Nanobody substitutions against an oomycete C2 domain-containing protein

The target is a C2 domain-containing protein from Oomycota: MFAVHVTLVKAVDLPSADFNGKSDPYVVFKLGNTTHKSSMIPANLNPEWDPEETFAFISDEPKSAVLDVQVFDHDRISKDDKIGFCNVPLAAFLDKPESEVLMYELELPGAFAKQKRKSAIMLEIKLEKED

The starting nanobody, numbered sequentially like the target, is: EVQLLESGGGEVQPGGSLRLSCAASGFTFSKYAMSWYRQAPGKQREWVSTILSDGTAYYAESVKGRFTISRDNAKNTLYLQMSSLRAEDTAVYYCAKTFPSLEGGWLSGIEILYWGQGTLVTVKP

Modelled complex:
Amino acid sequence: MFAVHVTLVKAVDLPSADFNGKSDPYVVFKLGNTTHKSSMIPANLNPEWDPEETFAFISDEPKSAVLDVQVFDHDRISKDDKIGFCNVPLAAFLDKPESEVLMYELELPGAFAKQKRKSAIMLEIKLEKED
Amino acid sequence: EVQLLESGGGEVQPGGSLRLSCAASGFTFSKYAMSWYRQAPGKQREWVSTILSDGTAYYAESVKGRFTISRDNAKNTLYLQMSSLRAEDTAVYYCAKTFPSLEGGWLSGIEILYWGQGTLVTVKP
Repeated sequence: MFAVHVTLVKAVDLPSADFNGKSDPYVVFKLGNTTHKSSMIPANLNPEWDPEETFAFISDEPKSAVLDVQVFDHDRISKDDKIGFCNVPLAAFLDKPESEVLMYELELPGAFAKQKRKSAIMLEIKLEKED
Repeated sequence: EVQLLESGGGEVQPGGSLRLSCAASGFTFSKYAMSWYRQAPGKQREWVSTILSDGTAYYAESVKGRFTISRDNAKNTLYLQMSSLRAEDTAVYYCAKTFPSLEGGWLSGIEILYWGQGTLVTVKP
């Protein structure tokens, strides 16, 4: 059994979801049956979470586990739009004594891909074996 | 506030050596990849080298074998040891706080978050 710590640092070059060229992004992390949601940063295509936000998960099989990362634009009236996503296999973090803040490219769904952006999210992922 | 302060630049003859330093503050240095970039007069800034928090290092082909990047996480300091210097190495050298992207242990991309003000290295003709 492993504790999985995901630290959200920032995202860059997110697509705009509204007419004024802005988005109100937040991030949803899923691993197995556990979901965590970040705070929302209003009107920012290059949001920085300060302080950084850390989310804890448990994984019994980290060798095959995949962290689901989805970035949404908050909308007060209608359903929030997914504006980017990626999947991060956890196997790469096994047997690492130190963690690193790394950049992960986001896939942009549907019409957002037409904005020709190189959107990315910066995460620190650390696995610790639990007794 | 993030601060990056480069030092150690100067004039050197071809074939000579210099050691650059970058003092970092305002963030948890040991958690971040650090990089050196350089900009020659009239040219775009170019990547030189990146070092991960665990000491794994990557180099531009033009400097491989001649430059060594290192870090001291206890002193929040980044270094660049330059040897076998050539006229084309003349540039302002910048320390940068960066986010790398890795594919199978290879550096596949890099995003710059902050830069220093730079230190000038001049290799005489």

All structures and binding effects here come from computation rather than measurement.

Problem: Does binder substitution Leu102Phe push predicted affinity up or down?

Solution: Sharply down. In the starting design, this CDR3 leucine rests against the target's own Leu102. With phenylalanine, no reliable bound arrangement emerges. The ring may be too bulky, though there are no new contacts to inspect. The starting design remains the incumbent, the best so far.

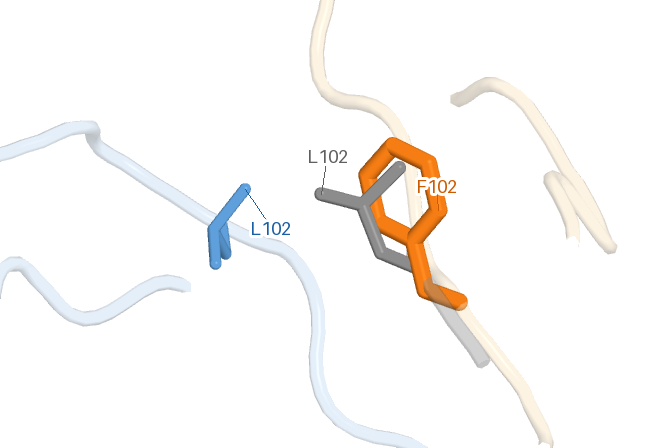
Binder Leu102Phe is overlaid on the earlier pose beside target Leu102, with the old side chain gray, the new one orange and the target blue. Dashes in these pictures mark polar contacts in a single prediction; some don't hold up in repeat predictions, and the text doesn't count them.

Problem: Is Leu102Val predicted to bind worse than the incumbent?

Solution: Yes, far worse. Again the binder cannot be placed with confidence. Since a larger and a smaller hydrophobic residue both lose, leucine's particular length and shape probably matter. Leucine stays.

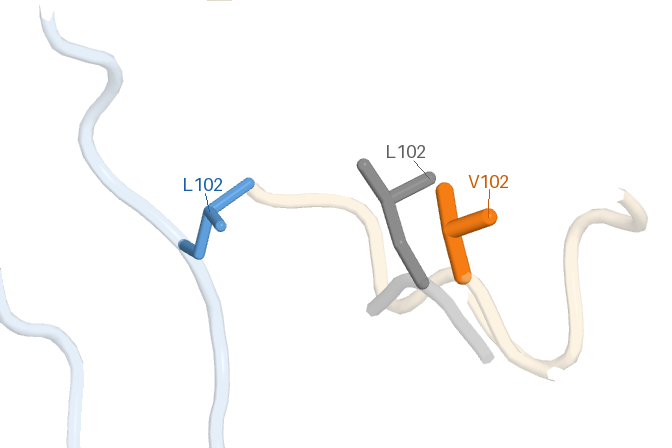
Binder Leu102Val is overlaid on the earlier pose beside target Leu102.

Problem: How does Leu113Asp rate as a change to modelled binding?

Solution: Highly beneficial, most likely. The CDR3 leucine merely lies against target Lys10, whereas aspartate forms a salt bridge with it. That attraction apparently outweighs the like charge of nearby target Glu48. Binder Glu111 also gains contact with target Val12. This mutant becomes the incumbent.

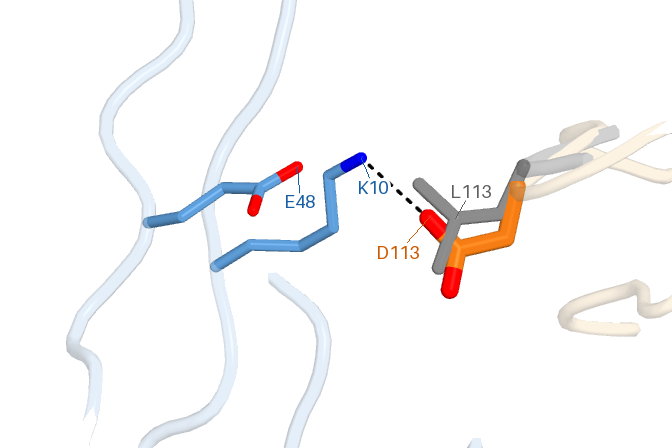
Binder Leu113Asp is shown with target Lys10 and Glu48.

Problem: Which tag fits the prediction for Pro100Val/Ser101Thr: better, worse or tie?

Solution: Better. In CDR3, valine gives up proline's contact with target Leu102 but keeps the backbone hydrogen bond to target Met103. The incumbent's Ser101 packs against that methionine, while threonine hydrogen-bonds to its backbone, as serine does in the starting design. Elsewhere, binder Tyr32 and Ser53 each lose a hydrogen bond, to target Glu52 and Glu100 respectively, and binder Glu111 leaves target Val12.

Both new residues are beta-branched, which may favor an extended backbone beside the target strand, but neither can be credited alone. Both carry forward.

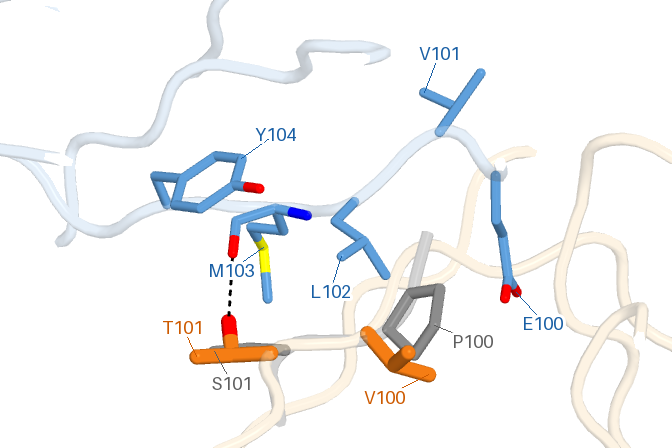
Binder Pro100Val/Ser101Thr is shown with target Glu100 through Tyr104.

Problem: How is Ile110Met expected to fare against the target, compared with the incumbent?

Solution: About equally. Either CDR3 side chain only grazes target Met103, so there is probably little to gain or lose. Binder Ser53 recovers its hydrogen bond to target Glu100 without evident benefit. Isoleucine stays.

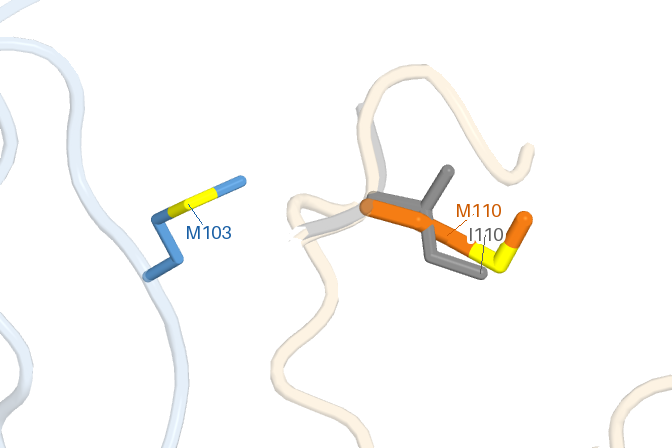
Binder Ile110Met is shown with target Met103.

Problem: Which way does Ala33His move computed affinity?

Solution: Down, by a lot. This CDR1 alanine makes a backbone hydrogen bond to target Glu100, and the histidine mutant yields no trustworthy complex. Such a close backbone approach plausibly leaves no room for a ring. Alanine stays.

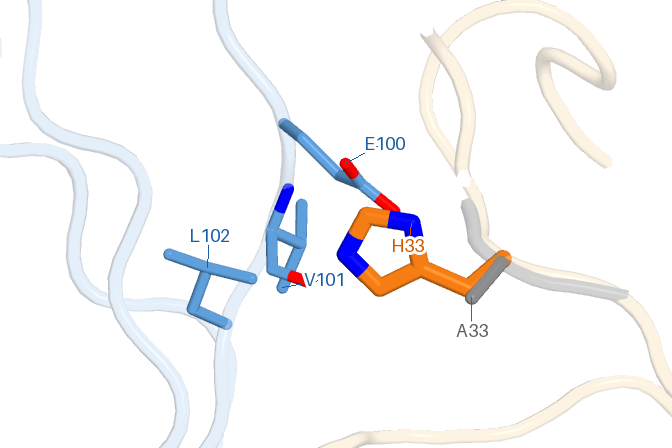
Binder Ala33His is overlaid on the earlier pose beside target Glu100, Val101 and Leu102.

Problem: Is Glu111Tyr a worse predicted binder than the incumbent?

Solution: No, it is better. Glutamate at this CDR3 position touches target Met103 and Met122, and tyrosine keeps both while adding target Val12. An aromatic ring presumably suits this nonpolar patch better than a carboxylate does. At target Glu100, binder Ser53 regains a hydrogen bond while binder Ala33 loses one. Tyr111 joins the incumbent.

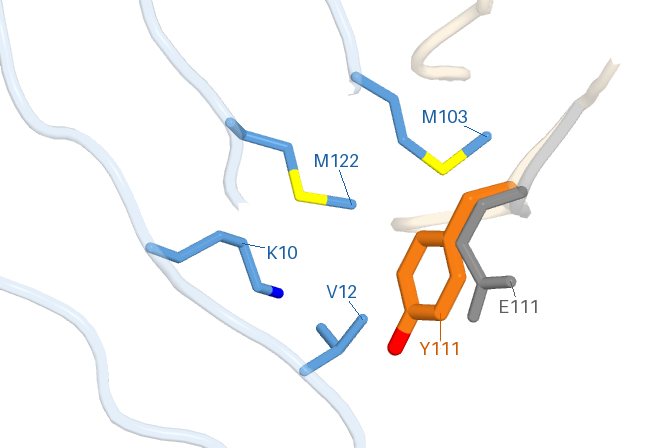
Binder Glu111Tyr is shown with target Lys10, Val12, Met103 and Met122.

Problem: How should Phe99Val be rated for its effect on predicted binding?

Solution: Neutral, most likely. The CDR3 phenylalanine meets target Lys10, Val101 and Met122. Valine keeps the latter two and trades Lys10 for target Leu102 and Met103, while binder Leu102 regains contact with target Leu102. The gains and losses may cancel, and the incumbent keeps phenylalanine.

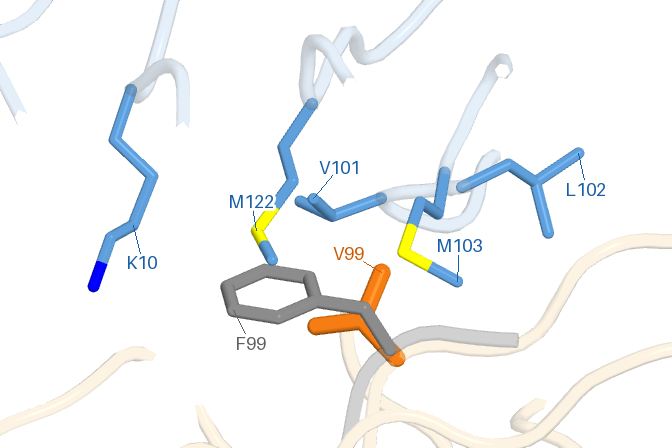
Binder Phe99Val is shown with target Lys10, Val101, Leu102, Met103 and Met122.

Problem: Should the computed result for Leu52Ile/Val100Pro be tagged better, worse or tie?

Solution: Worse. In CDR2, isoleucine leans on target Glu100 as leucine does. Proline preserves the backbone bond to target Met103, and both it and binder Leu102 pick up contact with target Leu102. These contacts do not explain the decline. Proline may constrain the backbone unfavorably, but either substitution could be responsible. Neither is kept.

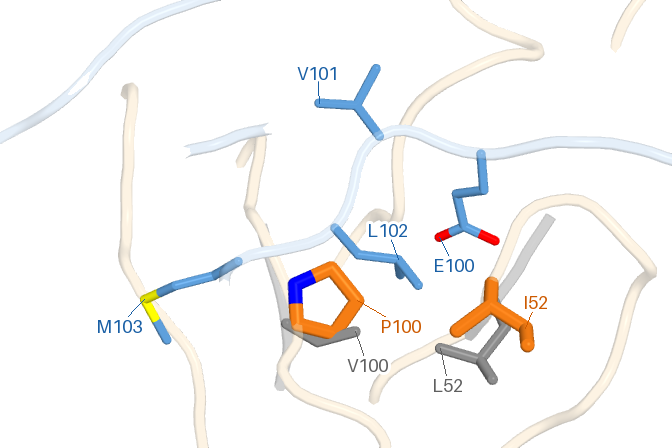
Binder Leu52Ile/Val100Pro is shown with target Glu100 through Met103.

Problem: How does Tyr111Ala fare in the prediction, next to the incumbent?

Solution: It fares worse. Tyrosine spans target Val12, Met103 and Met122, while alanine reaches only Met103. Binder Ala33 recovers its backbone bond to target Glu100, but that seems insufficient to pay for uncovering the nonpolar patch. Tyrosine stays.

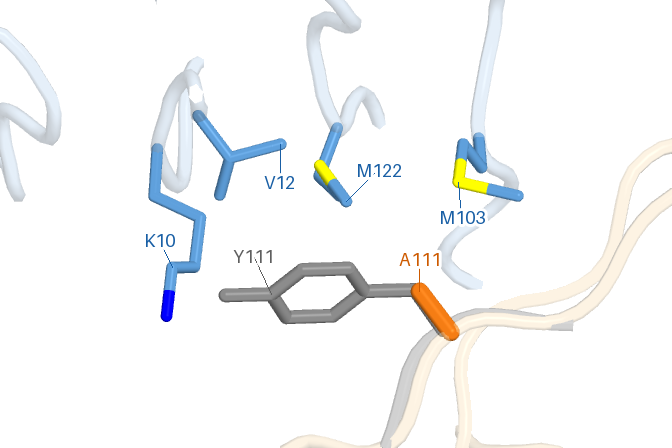
Binder Tyr111Ala is shown with target Lys10, Val12, Met103 and Met122.

Problem: Does Val100Asn send expected affinity up or down?

Solution: Down. The backbone bond to target Met103 survives, and binder Leu102 gains contact with target Leu102, so the contacts offer no clear cause. One possibility is that asparagine, polar and less inclined to form strands, supports the backbone pairing less well. Valine stays.

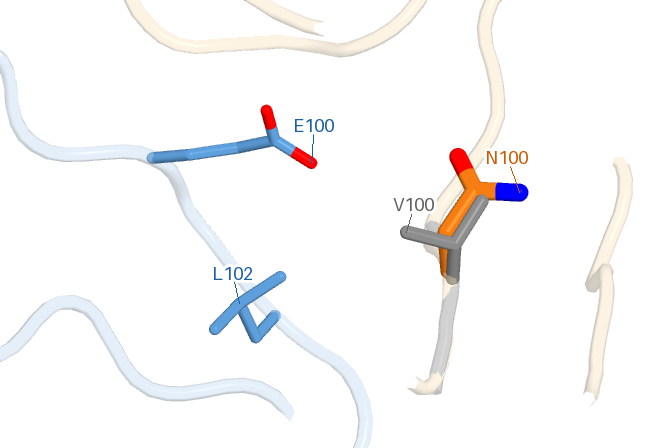
Binder Val100Asn is shown with target Glu100 and Leu102.

Problem: Is Leu52Thr/Val100Ile modelled as binding worse than the incumbent?

Solution: No, they are comparable. Threonine only brushes target Glu100, where leucine packs against it, and isoleucine retains the backbone bond to target Met103. Isoleucine shares valine's beta branch and may serve equally well, although opposing effects of the two substitutions could be hidden. The incumbent stands.

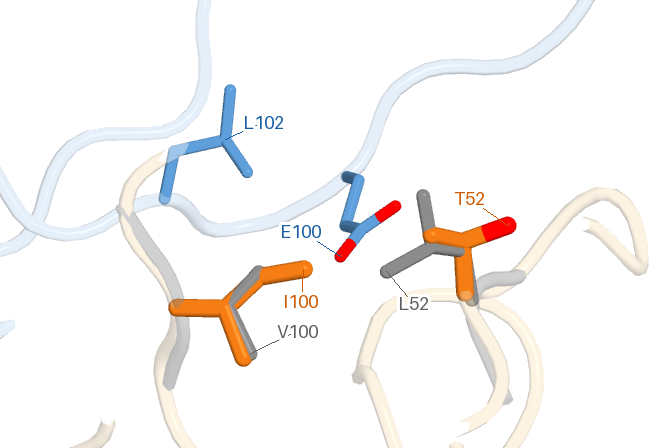
Binder Leu52Thr/Val100Ile is shown with target Glu100 and Leu102.

Problem: What rating does Ser30Thr/Val100Leu earn for computed binding?

Solution: Harmful, most likely. In CDR1, serine and threonine alike scarcely reach target Ser99, and leucine keeps valine's backbone bond to target Met103. The unchanged contacts leave the loss unexplained. Leucine's lack of a beta branch would fit the pattern at binder position 100, though a cost from Thr30 cannot be excluded. Neither carries forward.

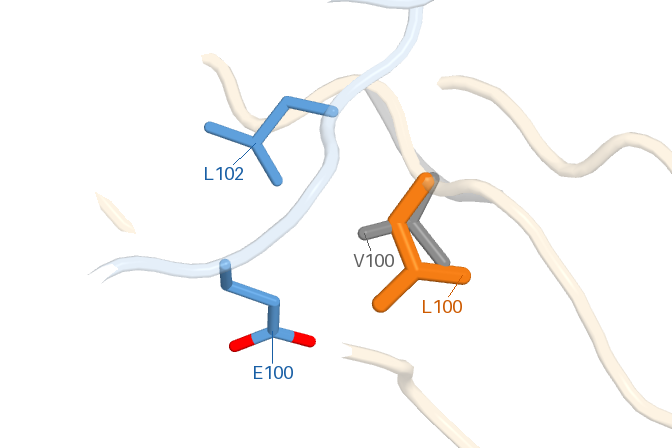
Binder Val100Leu is shown with target Glu100 and Leu102.

Problem: Better, worse or tie: which describes the prediction for Tyr32His/Tyr111Asp?

Solution: Worse, by a wide margin. Histidine in CDR1 maintains tyrosine's contact with target Val101. Aspartate still touches target Met103 and Met122 but loses Val12. A short, charged side chain on that nonpolar patch is a likely liability, and histidine may add to the damage. Both tyrosines stay.

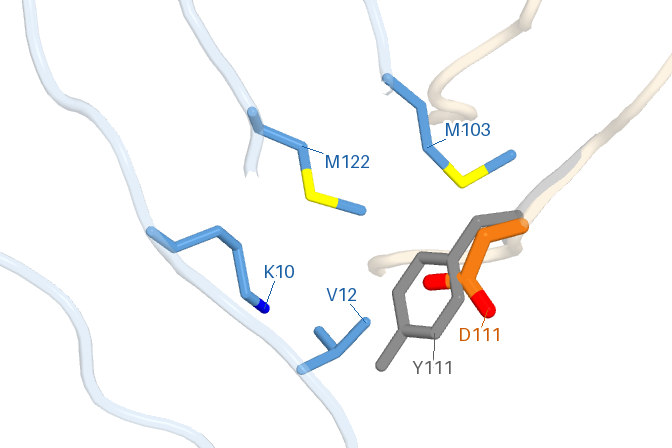
Binder Tyr111Asp is shown with target Lys10, Val12, Met103 and Met122.

Problem: Briefly, how is Val100Ile/Tyr111Met predicted to fare relative to the incumbent?

Solution: It fares worse. Isoleucine holds the backbone bond and adds contact with target Leu102, and binder Phe99 gains target Met103. The new methionine covers target Val12 and Met103 but, unlike tyrosine, misses Met122. Because Ile100 appears in an earlier tie, losing the ring is the likelier cause, though it is not isolated here. The incumbent is unchanged.

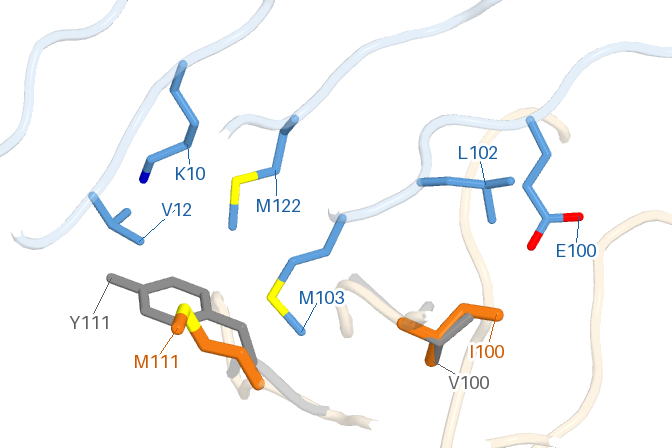
Binder Val100Ile/Tyr111Met is shown with target Lys10, Val12, Glu100, Leu102, Met103 and Met122.

The best design overall carries Pro100Val/Ser101Thr/Glu111Tyr/Leu113Asp and is predicted to bind far better than the starting nanobody: EVQLLESGGGEVQPGGSLRLSCAASGFTFSKYAMSWYRQAPGKQREWVSTILSDGTAYYAESVKGRFTISRDNAKNTLYLQMSSLRAEDTAVYYCAKTFVTLEGGWLSGIYIDYWGQGTLVTVKP

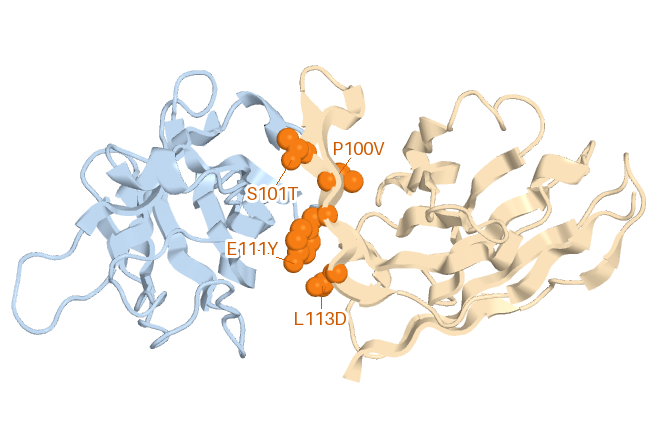
The whole final complex shows the target in pale blue and the binder in pale orange, with side chains that differ from the start as orange spheres.

The predictions favor a binder whose CDR3 matches the target's charge, nonpolar surface and exposed backbone. Binder Asp113 pairs with target Lys10, and aromatic Tyr111 covers target Val12, Met103 and Met122. Binder Val100 and Thr101 hydrogen-bond to the backbone of target Met103, with a beta-branched residue apparently preferred at position 100. Binder position 99 accepts either phenylalanine or valine for hydrophobic packing.

The other loops complete the modelled interface. Binder Lys31 forms a salt bridge with target Glu124 and a backbone bond with target Val101, against which binder Tyr32 also rests. Binder Leu52 and Ser53 engage target Glu100.

The predictions also favor keeping the binder's small Ala33 and its Leu102, even though neither shows a clear contact in the final complex. They disfavor small or acidic residues at binder position 111 and asparagine at position 100. Less certainly, since these appear only in paired substitutions, they also disfavor proline or leucine at 100 and methionine at 111.